Fitting an antibody to a small heat shock protein domain

A protein surface that mixes exposed strand backbone, greasy side chains and charged groups poses an awkward chemical problem. A binder must replace the water on the backbone with hydrogen bonds of its own and cover the nonpolar patches, without burying an unpaired charge. Here that surface belongs to an SHSP domain-containing protein from unclassified Acidobacteriota, and the sequence may represent just one domain. Every structure below is computed, and every verdict on binding comes from those models rather than from measurement.

Target: MPWDPVRDLLTMQGRLESLFGQATPGWVPPVDLVECRNRYVLTVELPGLAREDVTLEFGDQVLTIRGARPGETCEPERYQQLERGQGQFSRAFRFAAAVDATAVVADMRDGILTITVPKVATTVHHIEVS

Starting antibody Fv: VH: EVQLVESGGGLMRPGGSLKLSCAASGFTISDYEMSWVRQTPEKRLEWVAYIKNPFNFKYYADTEKGRFTISRDNAKNTLYLQLSSLKIEDTAMYYCVRGEGKDQGLFYWGQGTSVTVSS VL: DIKMTQSPSSMYASLGERVTFTCKASQDLYNYVSWFQQRPGKSPKTLIYRASNLADGVPSRFSGSGSGQDYSLTISSLEYEDMGVYFCLQAKLLPYTFGGGTKLELK

Computed backbone of the complex, before any changes:
Amino acid sequence: MPWDPVRDLLTMQGRLESLFGQATPGWVPPVDLVECRNRYVLTVELPGLAREDVTLEFGDQVLTIRGARPGETCEPERYQQLERGQGQFSRAFRFAAAVDATAVVADMRDGILTITVPKVATTVHHIEVS
Amino acid sequence: EVQLVESGGGLMRPGGSLKLSCAASGFTISDYEMSWVRQTPEKRLEWVAYIKNPFNFKYYADTEKGRFTISRDNAKNTLYLQLSSLKIEDTAMYYCVRGEGKDQGLFYWGQGTSVTVSS
Amino acid sequence: DIKMTQSPSSMYASLGERVTFTCKASQDLYNYVSWFQQRPGKSPKTLIYRASNLADGVPSRFSGSGSGQDYSLTISSLEYEDMGVYFCLQAKLLPYTFGGGTKLELK
Repeated sequence: MPWDPVRDLLTMQGRLESLFGQATPGWVPPVDLVECRNRYVLTVELPGLAREDVTLEFGDQVLTIRGARPGETCEPERYQQLERGQGQFSRAFRFAAAVDATAVVADMRDGILTITVPKVATTVHHIEVS
Repeated sequence: EVQLVESGGGLMRPGGSLKLSCAASGFTISDYEMSWVRQTPEKRLEWVAYIKNPFNFKYYADTEKGRFTISRDNAKNTLYLQLSSLKIEDTAMYYCVRGEGKDQGLFYWGQGTSVTVSS
Repeated sequence: DIKMTQSPSSMYASLGERVTFTCKASQDLYNYVSWFQQRPGKSPKTLIYRASNLADGVPSRFSGSGSGQDYSLTISSLEYEDMGVYFCLQAKLLPYTFGGGTKLELK
């Protein structure tokens, strides 16, 4: 059996994904995720981006941080040096503890996005206090 | 005066797509928490999607299962809901809703636009 | 998701009566409760937010009360224009969730 059309299609799909990535092989911004007692704090490096370049999305206990780095100000004839990540980015984080999406606070200063994701208070904590 | 006018509803077949619009006047939509809420034929109300600034923070209720996209065009002062892969259970009146950040729970409702999905 | 239970599903009352609607949550809401009126064929209208604050333009015969998991909406003296369906909503945690509503009908 020298040829298997199903296996060949799956192999070709895998090769296309490796060549082009997840359809948008942009860049992966660095992120720290720190768990504190009552909250999670994410610190995201997004140099050169404005607030409107970033979208935060929450659903199904997942926080997604996405956006795109703006394109060139000119139409380049060629790249002499190209080291900065370009294009779209997407980072997704699932939290182990239940979180309160209504209380999420985010701020960006000096190209650093800080996201604070509060945990939902539990009845165990209230019982301990009383 | 605050006004919210929804449009774009209609009769659709399952699997179709539809884009709802909400034209806002009397306020700037980017300053407020904006939502889509739907009312089923059984009169049950369900929160569908939510968007606010900063960072275009979007929230989707689990019921839509990734089929809907909330967005806005600040230049047109217009909120959108893209409905994709429509199902019969998406049949509802869709309302555009403005929230007040500092008066949490105070909502202003539009007139609604009707979406019917049937084969 | 926070479950909101409204009871009863419908009630009958006469003009001038005091009418009370109740809503029970599956967890403490810290007064993040809203009440809405939906008249026949109309969109919902906010009556009460943060459990007890009257929205602008809402008649003073409407009032809200409660705490913790238990919240109430009261009409002190029923008027004909008050016929419709009344919903509670928790606005504490996304997704915001509604009670099933209570239909108010004239006796």

Numbering runs sequentially along each chain. Antibody residues are marked VH or VL. At the start, CDR-H2 and the adjoining framework lie along a target strand, with VH Phe55, Lys58 and Tyr60 making backbone hydrogen bonds to target Leu56 and Phe58. CDR-L3 rests against target Asp100, Ala101, Thr102 and Val120. Each round is compared with the reference, the best design up to that point.

Round 1. What does VH Asn56 to Asp, in CDR-H2, do to binding?

Prediction: The mutation is tolerated, and the reference is unchanged. Asn packs against target Thr55, whereas the similarly sized Asp only grazes Thr55 and Leu56. Neither that contact nor the added charge seems to matter much.

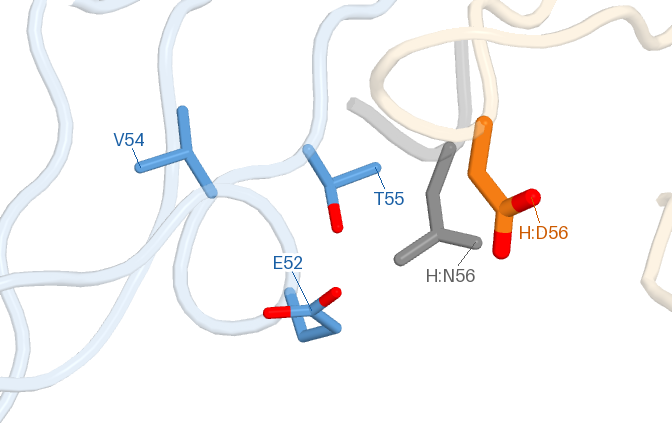
VH Asn56 to Asp near target Glu52, Val54 and Thr55, with the old side chain gray, the new one orange and the target blue. Here and below, any dashes link polar atoms that lie close in one sampled model; the text follows the consensus of the predictions, so the two can differ.

Round 2. How do VL Lys92 to Arg and VL Leu94 to Phe fare together in CDR-L3?

Prediction: The pair is advantageous and becomes the reference. Lys92 has only glancing contact with target Asp100 and Thr102, while Arg92 hydrogen-bonds to Thr102 through its own backbone. Phe94 covers target Ala101 and Thr102 as Leu did, perhaps more fully with its broad ring. This round cannot divide the credit between them.

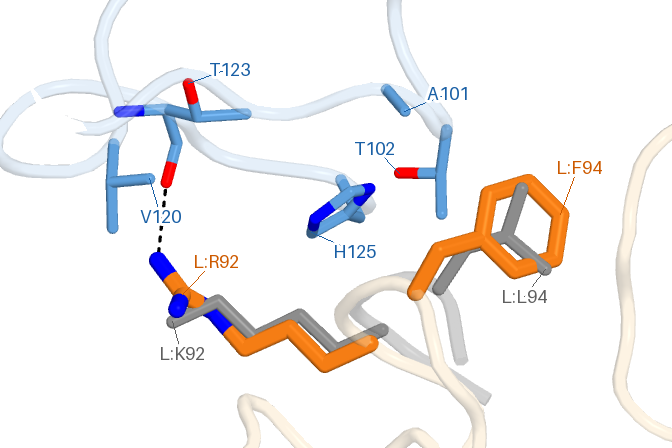
VL Lys92 to Arg and Leu94 to Phe, with target Ala101, Thr102 and Val120.

Round 3. What follows from VH Gln104 to Arg in CDR-H3?

Prediction: Arg is advantageous here and is carried forward. Gln makes no lasting contact with the target, but Arg forms a hydrogen bond to target Thr102. Its longer side chain, tipped with several donors, plausibly bridges a gap that Gln cannot.

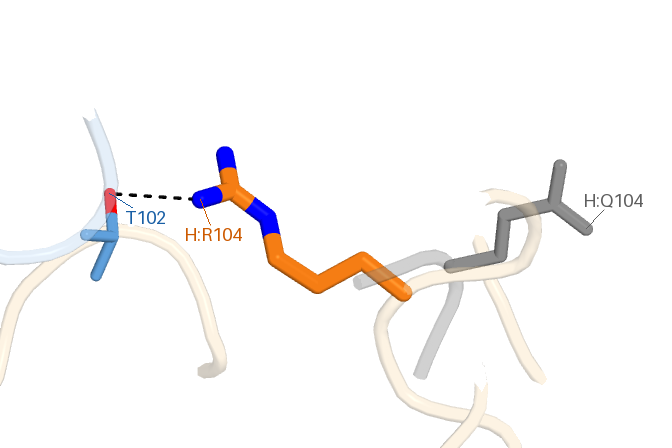
VH Gln104 to Arg near target Thr102, with the old binder overlaid on the new pose.

Round 4. What happens with VH Phe55 to Ile and VH Phe57 to Met, both in CDR-H2?

Prediction: The combination is severely damaging and is dropped. In the reference, Phe55 nestles among target Arg51, Val54, Leu56, Ala106, Asp107, Met108 and Leu113, while Phe57 lies against target Leu56, Phe58 and Val104. The variant cannot be placed reliably on the target. Both replacements are nonpolar, so the loss probably concerns size and shape, though either mutation or both could be responsible.

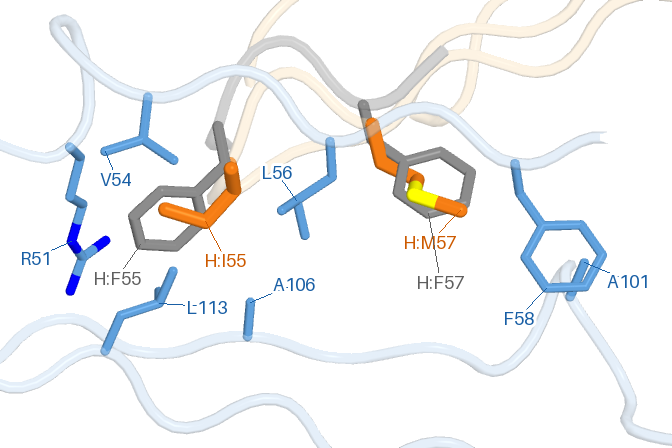
VH Phe55 to Ile and Phe57 to Met, with target Val54, Leu56, Phe58, Ala106 and Leu113.

Round 5. What is the effect of VH Phe57 to Ile together with VH Arg104 to Ser?

Prediction: These mutations are severely damaging, so the reference stands. Ile57 retains target Leu56 but loses Phe58 and Val104, and the short Ser104 gives up the bond to target Thr102. The antibody shifts: VH Asn56 loses its hold on target Val54 and Thr55, and VL Phe94 leaves target Ala101. New hydrogen bonds from VH Lys52 to the backbone of target Thr102 and Val104 apparently cannot compensate.

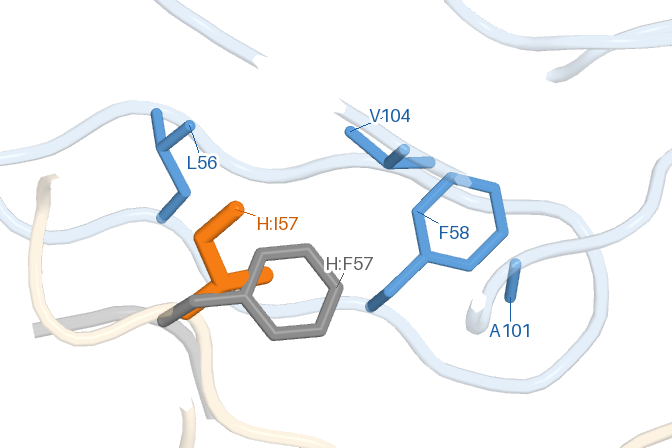
VH Phe57 to Ile, with target Leu56, Phe58, Ala101 and Val104.

Round 6. Does VL Leu29 to Val, in CDR-L1, alter binding?

Prediction: It is tolerated but not adopted. Neither side chain has a persistent target contact, which may explain why trimming a carbon matters so little. A salt bridge appears between VL Arg92 and target Asp100 without bringing a clear gain.

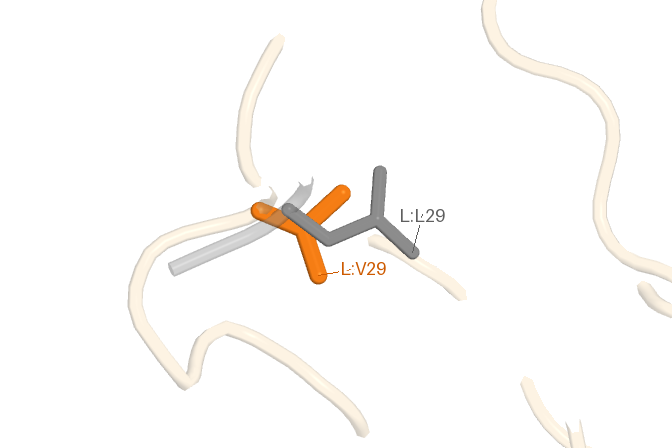
VL Leu29 to Val, with no target residue near enough to draw.

Round 7. Where do VH Lys52 to Tyr, in CDR-H2, and VL Tyr30 to Ser, in CDR-L1, lead?

Prediction: Together they are damaging, and neither is kept. Lys52 brushes target Val104 and Tyr30 packs against target Val124, whereas neither replacement stays in touch with the target. The lost aromatic packing is one possible cause, and the exchange of a flexible Lys for a bulky ring is another. The salt bridge from VL Arg92 to target Asp100 reappears but does not rescue the variant.

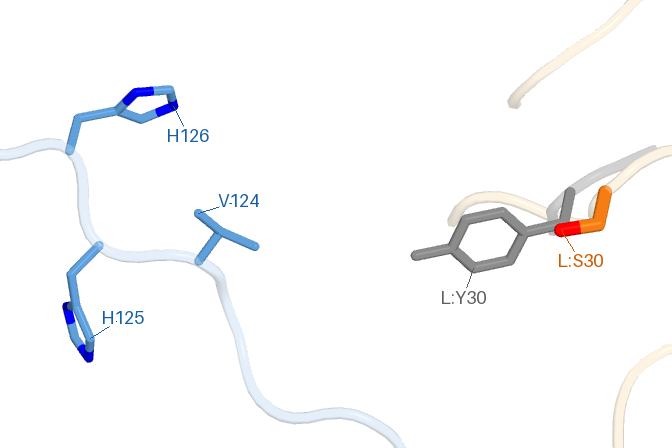
VL Tyr30 to Ser, with target Val124, His125 and His126.

Round 8. What comes of adding a hydroxyl in CDR-H3, with VH Phe107 to Tyr?

Prediction: The mutation is advantageous and gives a new reference. Neither ring makes steady contact with the target, so direct contacts do not explain the gain. Elsewhere, VH Tyr59 picks up target Gly59, VH Lys102 replaces VH Arg104 as the hydrogen-bond partner of target Thr102, and VL Tyr96 stops packing on that threonine. The hydroxyl may act indirectly, by changing how the loops settle.

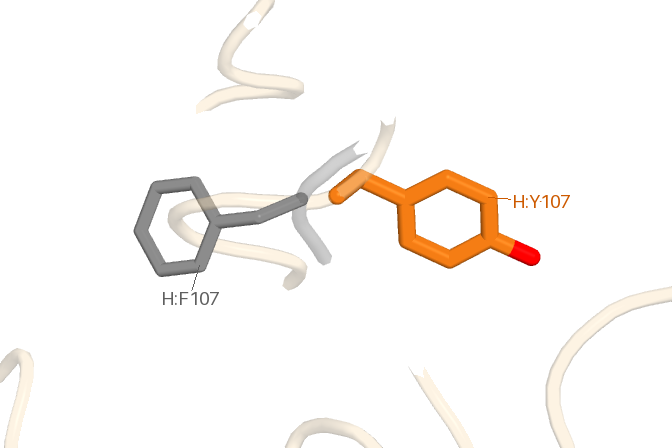
VH Phe107 to Tyr, with no target residue within drawing range.

Round 9. How does the interface respond to VH Phe57 to Glu?

Prediction: Glu is severely damaging and is discarded. The ring that lay against target Leu56, Phe58 and Val104 is gone, and the model finds no dependable binding arrangement. A likely reason is that a carboxylate would have to shed its water on a hydrocarbon surface that offers no partner for its charge.

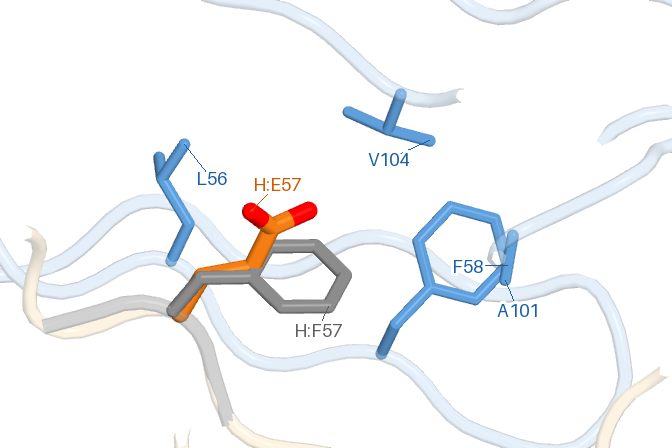
VH Phe57 to Glu overlaid on the reference pose, with target Leu56, Phe58, Ala101 and Val104.

Round 10. What about VH Asn56 to Arg?

Prediction: Arg is tolerated, leaving the reference in place. Asn in this reference hydrogen-bonds to the backbone of target Val54 and packs against Thr55. Arg keeps the packing and bonds instead to Thr55 and the backbone of target Glu52, while VH Asp62 comes up against the like-charged target Asp60. Since Asp was also tolerated in round 1, this position seems largely indifferent to charge.

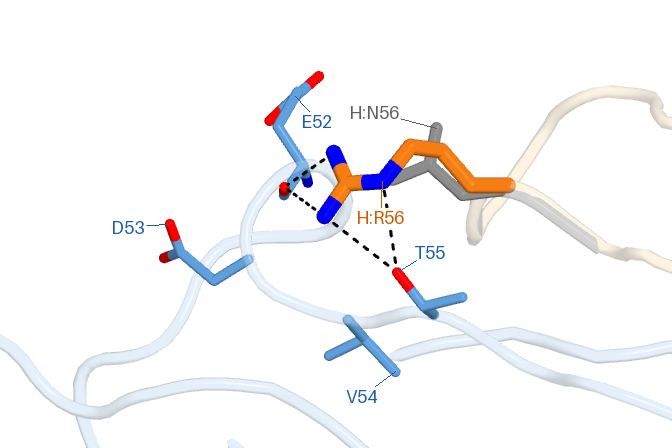
VH Asn56 to Arg, with target Glu52, Asp53, Val54 and Thr55.

Round 11. What results from VH Phe57 to Gln?

Prediction: The change is damaging and is not retained. Gln reaches only target Leu56, abandoning Phe58 and Val104. VH Tyr59 trades its contact with target Gly59 for a hydrogen bond to the backbone of target Ala101, and VH Asp62 again nears target Asp60. The milder penalty than with Glu suggests that this patch accommodates a neutral amide more easily than a charge.

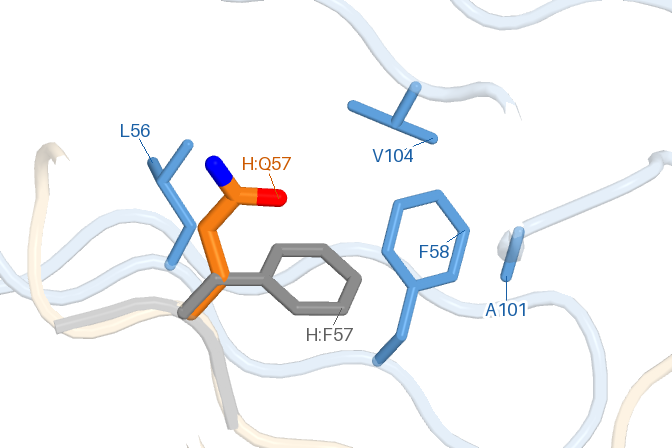
VH Phe57 to Gln, with target Leu56, Phe58, Ala101 and Val104.

Round 12. How does VH Tyr59 to Glu, in CDR-H2, turn out?

Prediction: Glu proves severely damaging, and Tyr stays. The ring packs against target Phe58, Gly59 and Ala101, and with Glu in its place no trustworthy pose emerges. Losing that flat cover probably hurts, and an acid may also be unwelcome near target Asp60.

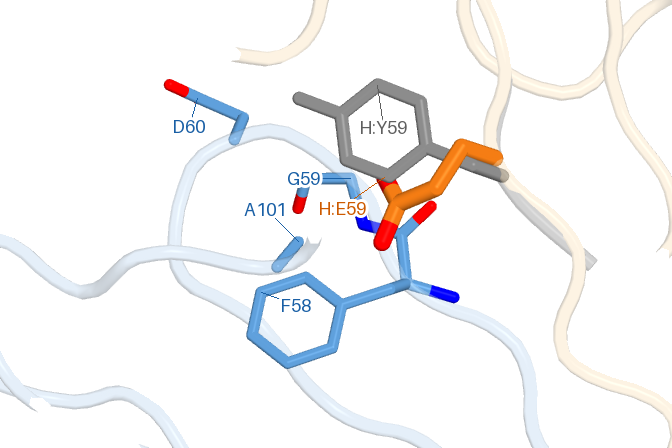
VH Tyr59 to Glu overlaid on the reference pose, with target Phe58, Gly59, Asp60 and Ala101.

Round 13. What is expected of VH Phe57 to Ile combined with VL Phe94 to Leu?

Prediction: The double mutation is severely damaging and is set aside. Ile57 contacts target Leu56 and Phe58 but misses Val104, while Leu94 touches the same target Ala101 and Thr102 as Phe. VH Asp62 also draws close to target Asp60. So few lost contacts hardly account for a drop this large, and the snugness of those remaining may matter.

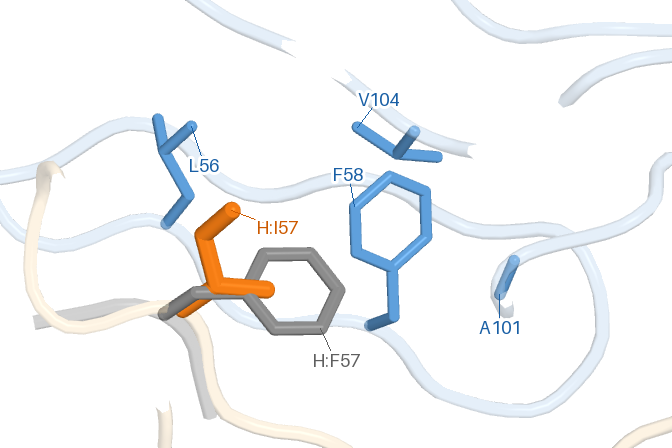
VH Phe57 to Ile, shown with target Leu56, Phe58, Ala101 and Val104.

Round 14. And VH Phe57 to Ile on its own?

Prediction: It is damaging, though less so than the pair in round 13, and the reference holds. Ile again keeps target Leu56 and Phe58 and loses Val104, with VH Asp62 near target Asp60. A branched aliphatic group apparently cannot span the patch as a ring does. The comparison also isolates VL Phe94, which is predicted to bind better than Leu, at least alongside VH Ile57.

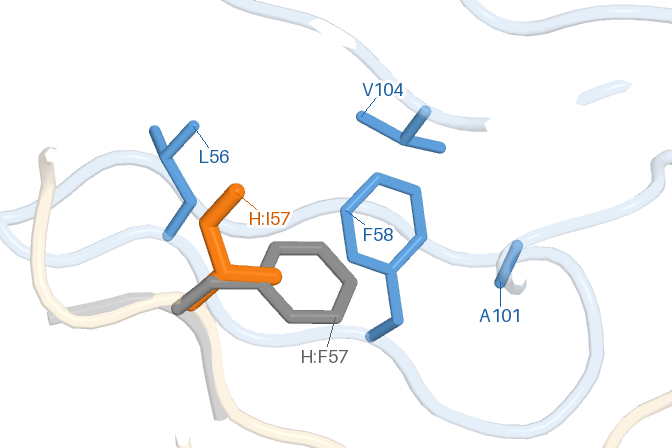
VH Phe57 to Ile as a single mutation, with target Leu56, Phe58, Ala101 and Val104.

Round 15. What does VH Pro54 to Trp bring to CDR-H2?

Prediction: Trp is tolerated, with no change of reference. Pro only skims target Arg51, whereas Trp packs against target Val104, Val105 and Ala106, and VH Lys102 gains packing on target Thr102. However, VH Phe57 loses target Leu56 and Val104. The two rings may compete for neighboring space, so that gains and losses cancel.

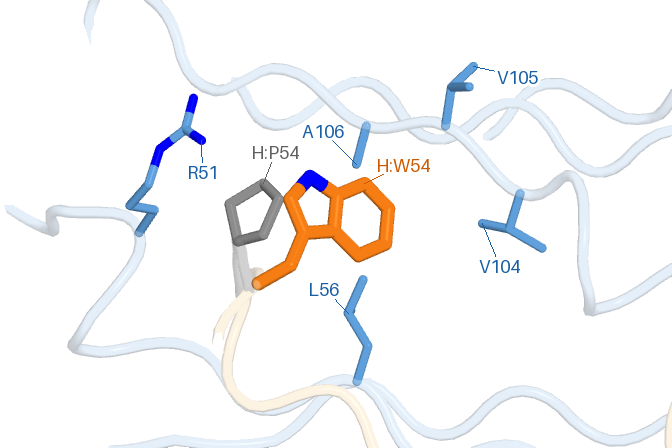
VH Pro54 to Trp, with target Arg51, Leu56, Val104, Val105 and Ala106.

The best design overall comes from round 8. It carries VH Gln104 to Arg, VH Phe107 to Tyr, VL Lys92 to Arg and VL Leu94 to Phe. Its interface is modelled with confidence, and it is predicted to bind far better than the starting antibody.

Final design: VH: EVQLVESGGGLMRPGGSLKLSCAASGFTISDYEMSWVRQTPEKRLEWVAYIKNPFNFKYYADTEKGRFTISRDNAKNTLYLQLSSLKIEDTAMYYCVRGEGKDRGLYYWGQGTSVTVSS VL: DIKMTQSPSSMYASLGERVTFTCKASQDLYNYVSWFQQRPGKSPKTLIYRASNLADGVPSRFSGSGSGQDYSLTISSLEYEDMGVYFCLQARLFPYTFGGGTKLELK

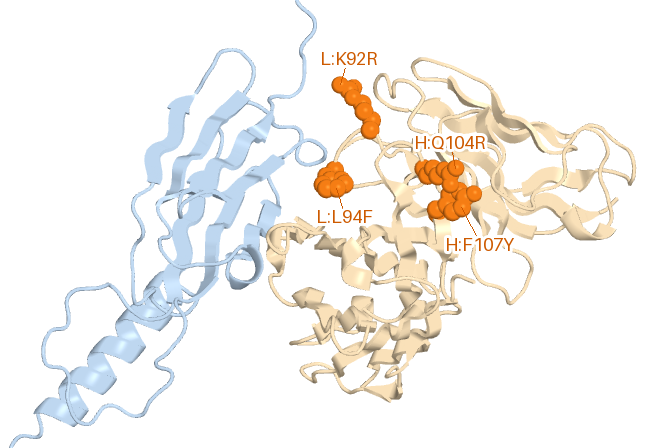
The final complex, with the target pale blue, the antibody pale orange and the side chains that differ from the start as orange spheres.

For this target, the predictions favor a CDR-H2 that pairs its backbone with target Leu56 and Phe58 and lays aromatic rings on the nonpolar surface beside them. The clearest case is VH Phe57, over target Leu56, Phe58 and Val104, where every replacement tried alone is damaging. VH Tyr59 covers target Phe58, Gly59 and Ala101. VH Phe55 has the most extensive contacts, though it is never mutated alone.

Around target Ala101 and Thr102, the models prefer Phe at VL 94 and a long hydrogen-bond donor from CDR-H3, supplied in the final design by VH Lys102. They also favor Arg at VH 104 and Tyr at VH 107, although neither has a steady target contact in that design. VH 56 accepts polar side chains of either charge, and VH 54 and VL 29 allow some variation. The changes to avoid are acids at VH 57 or 59 and smaller or polar substitutes for the ring at VH 57, while extra contacts appear to offer little if they displace that ring.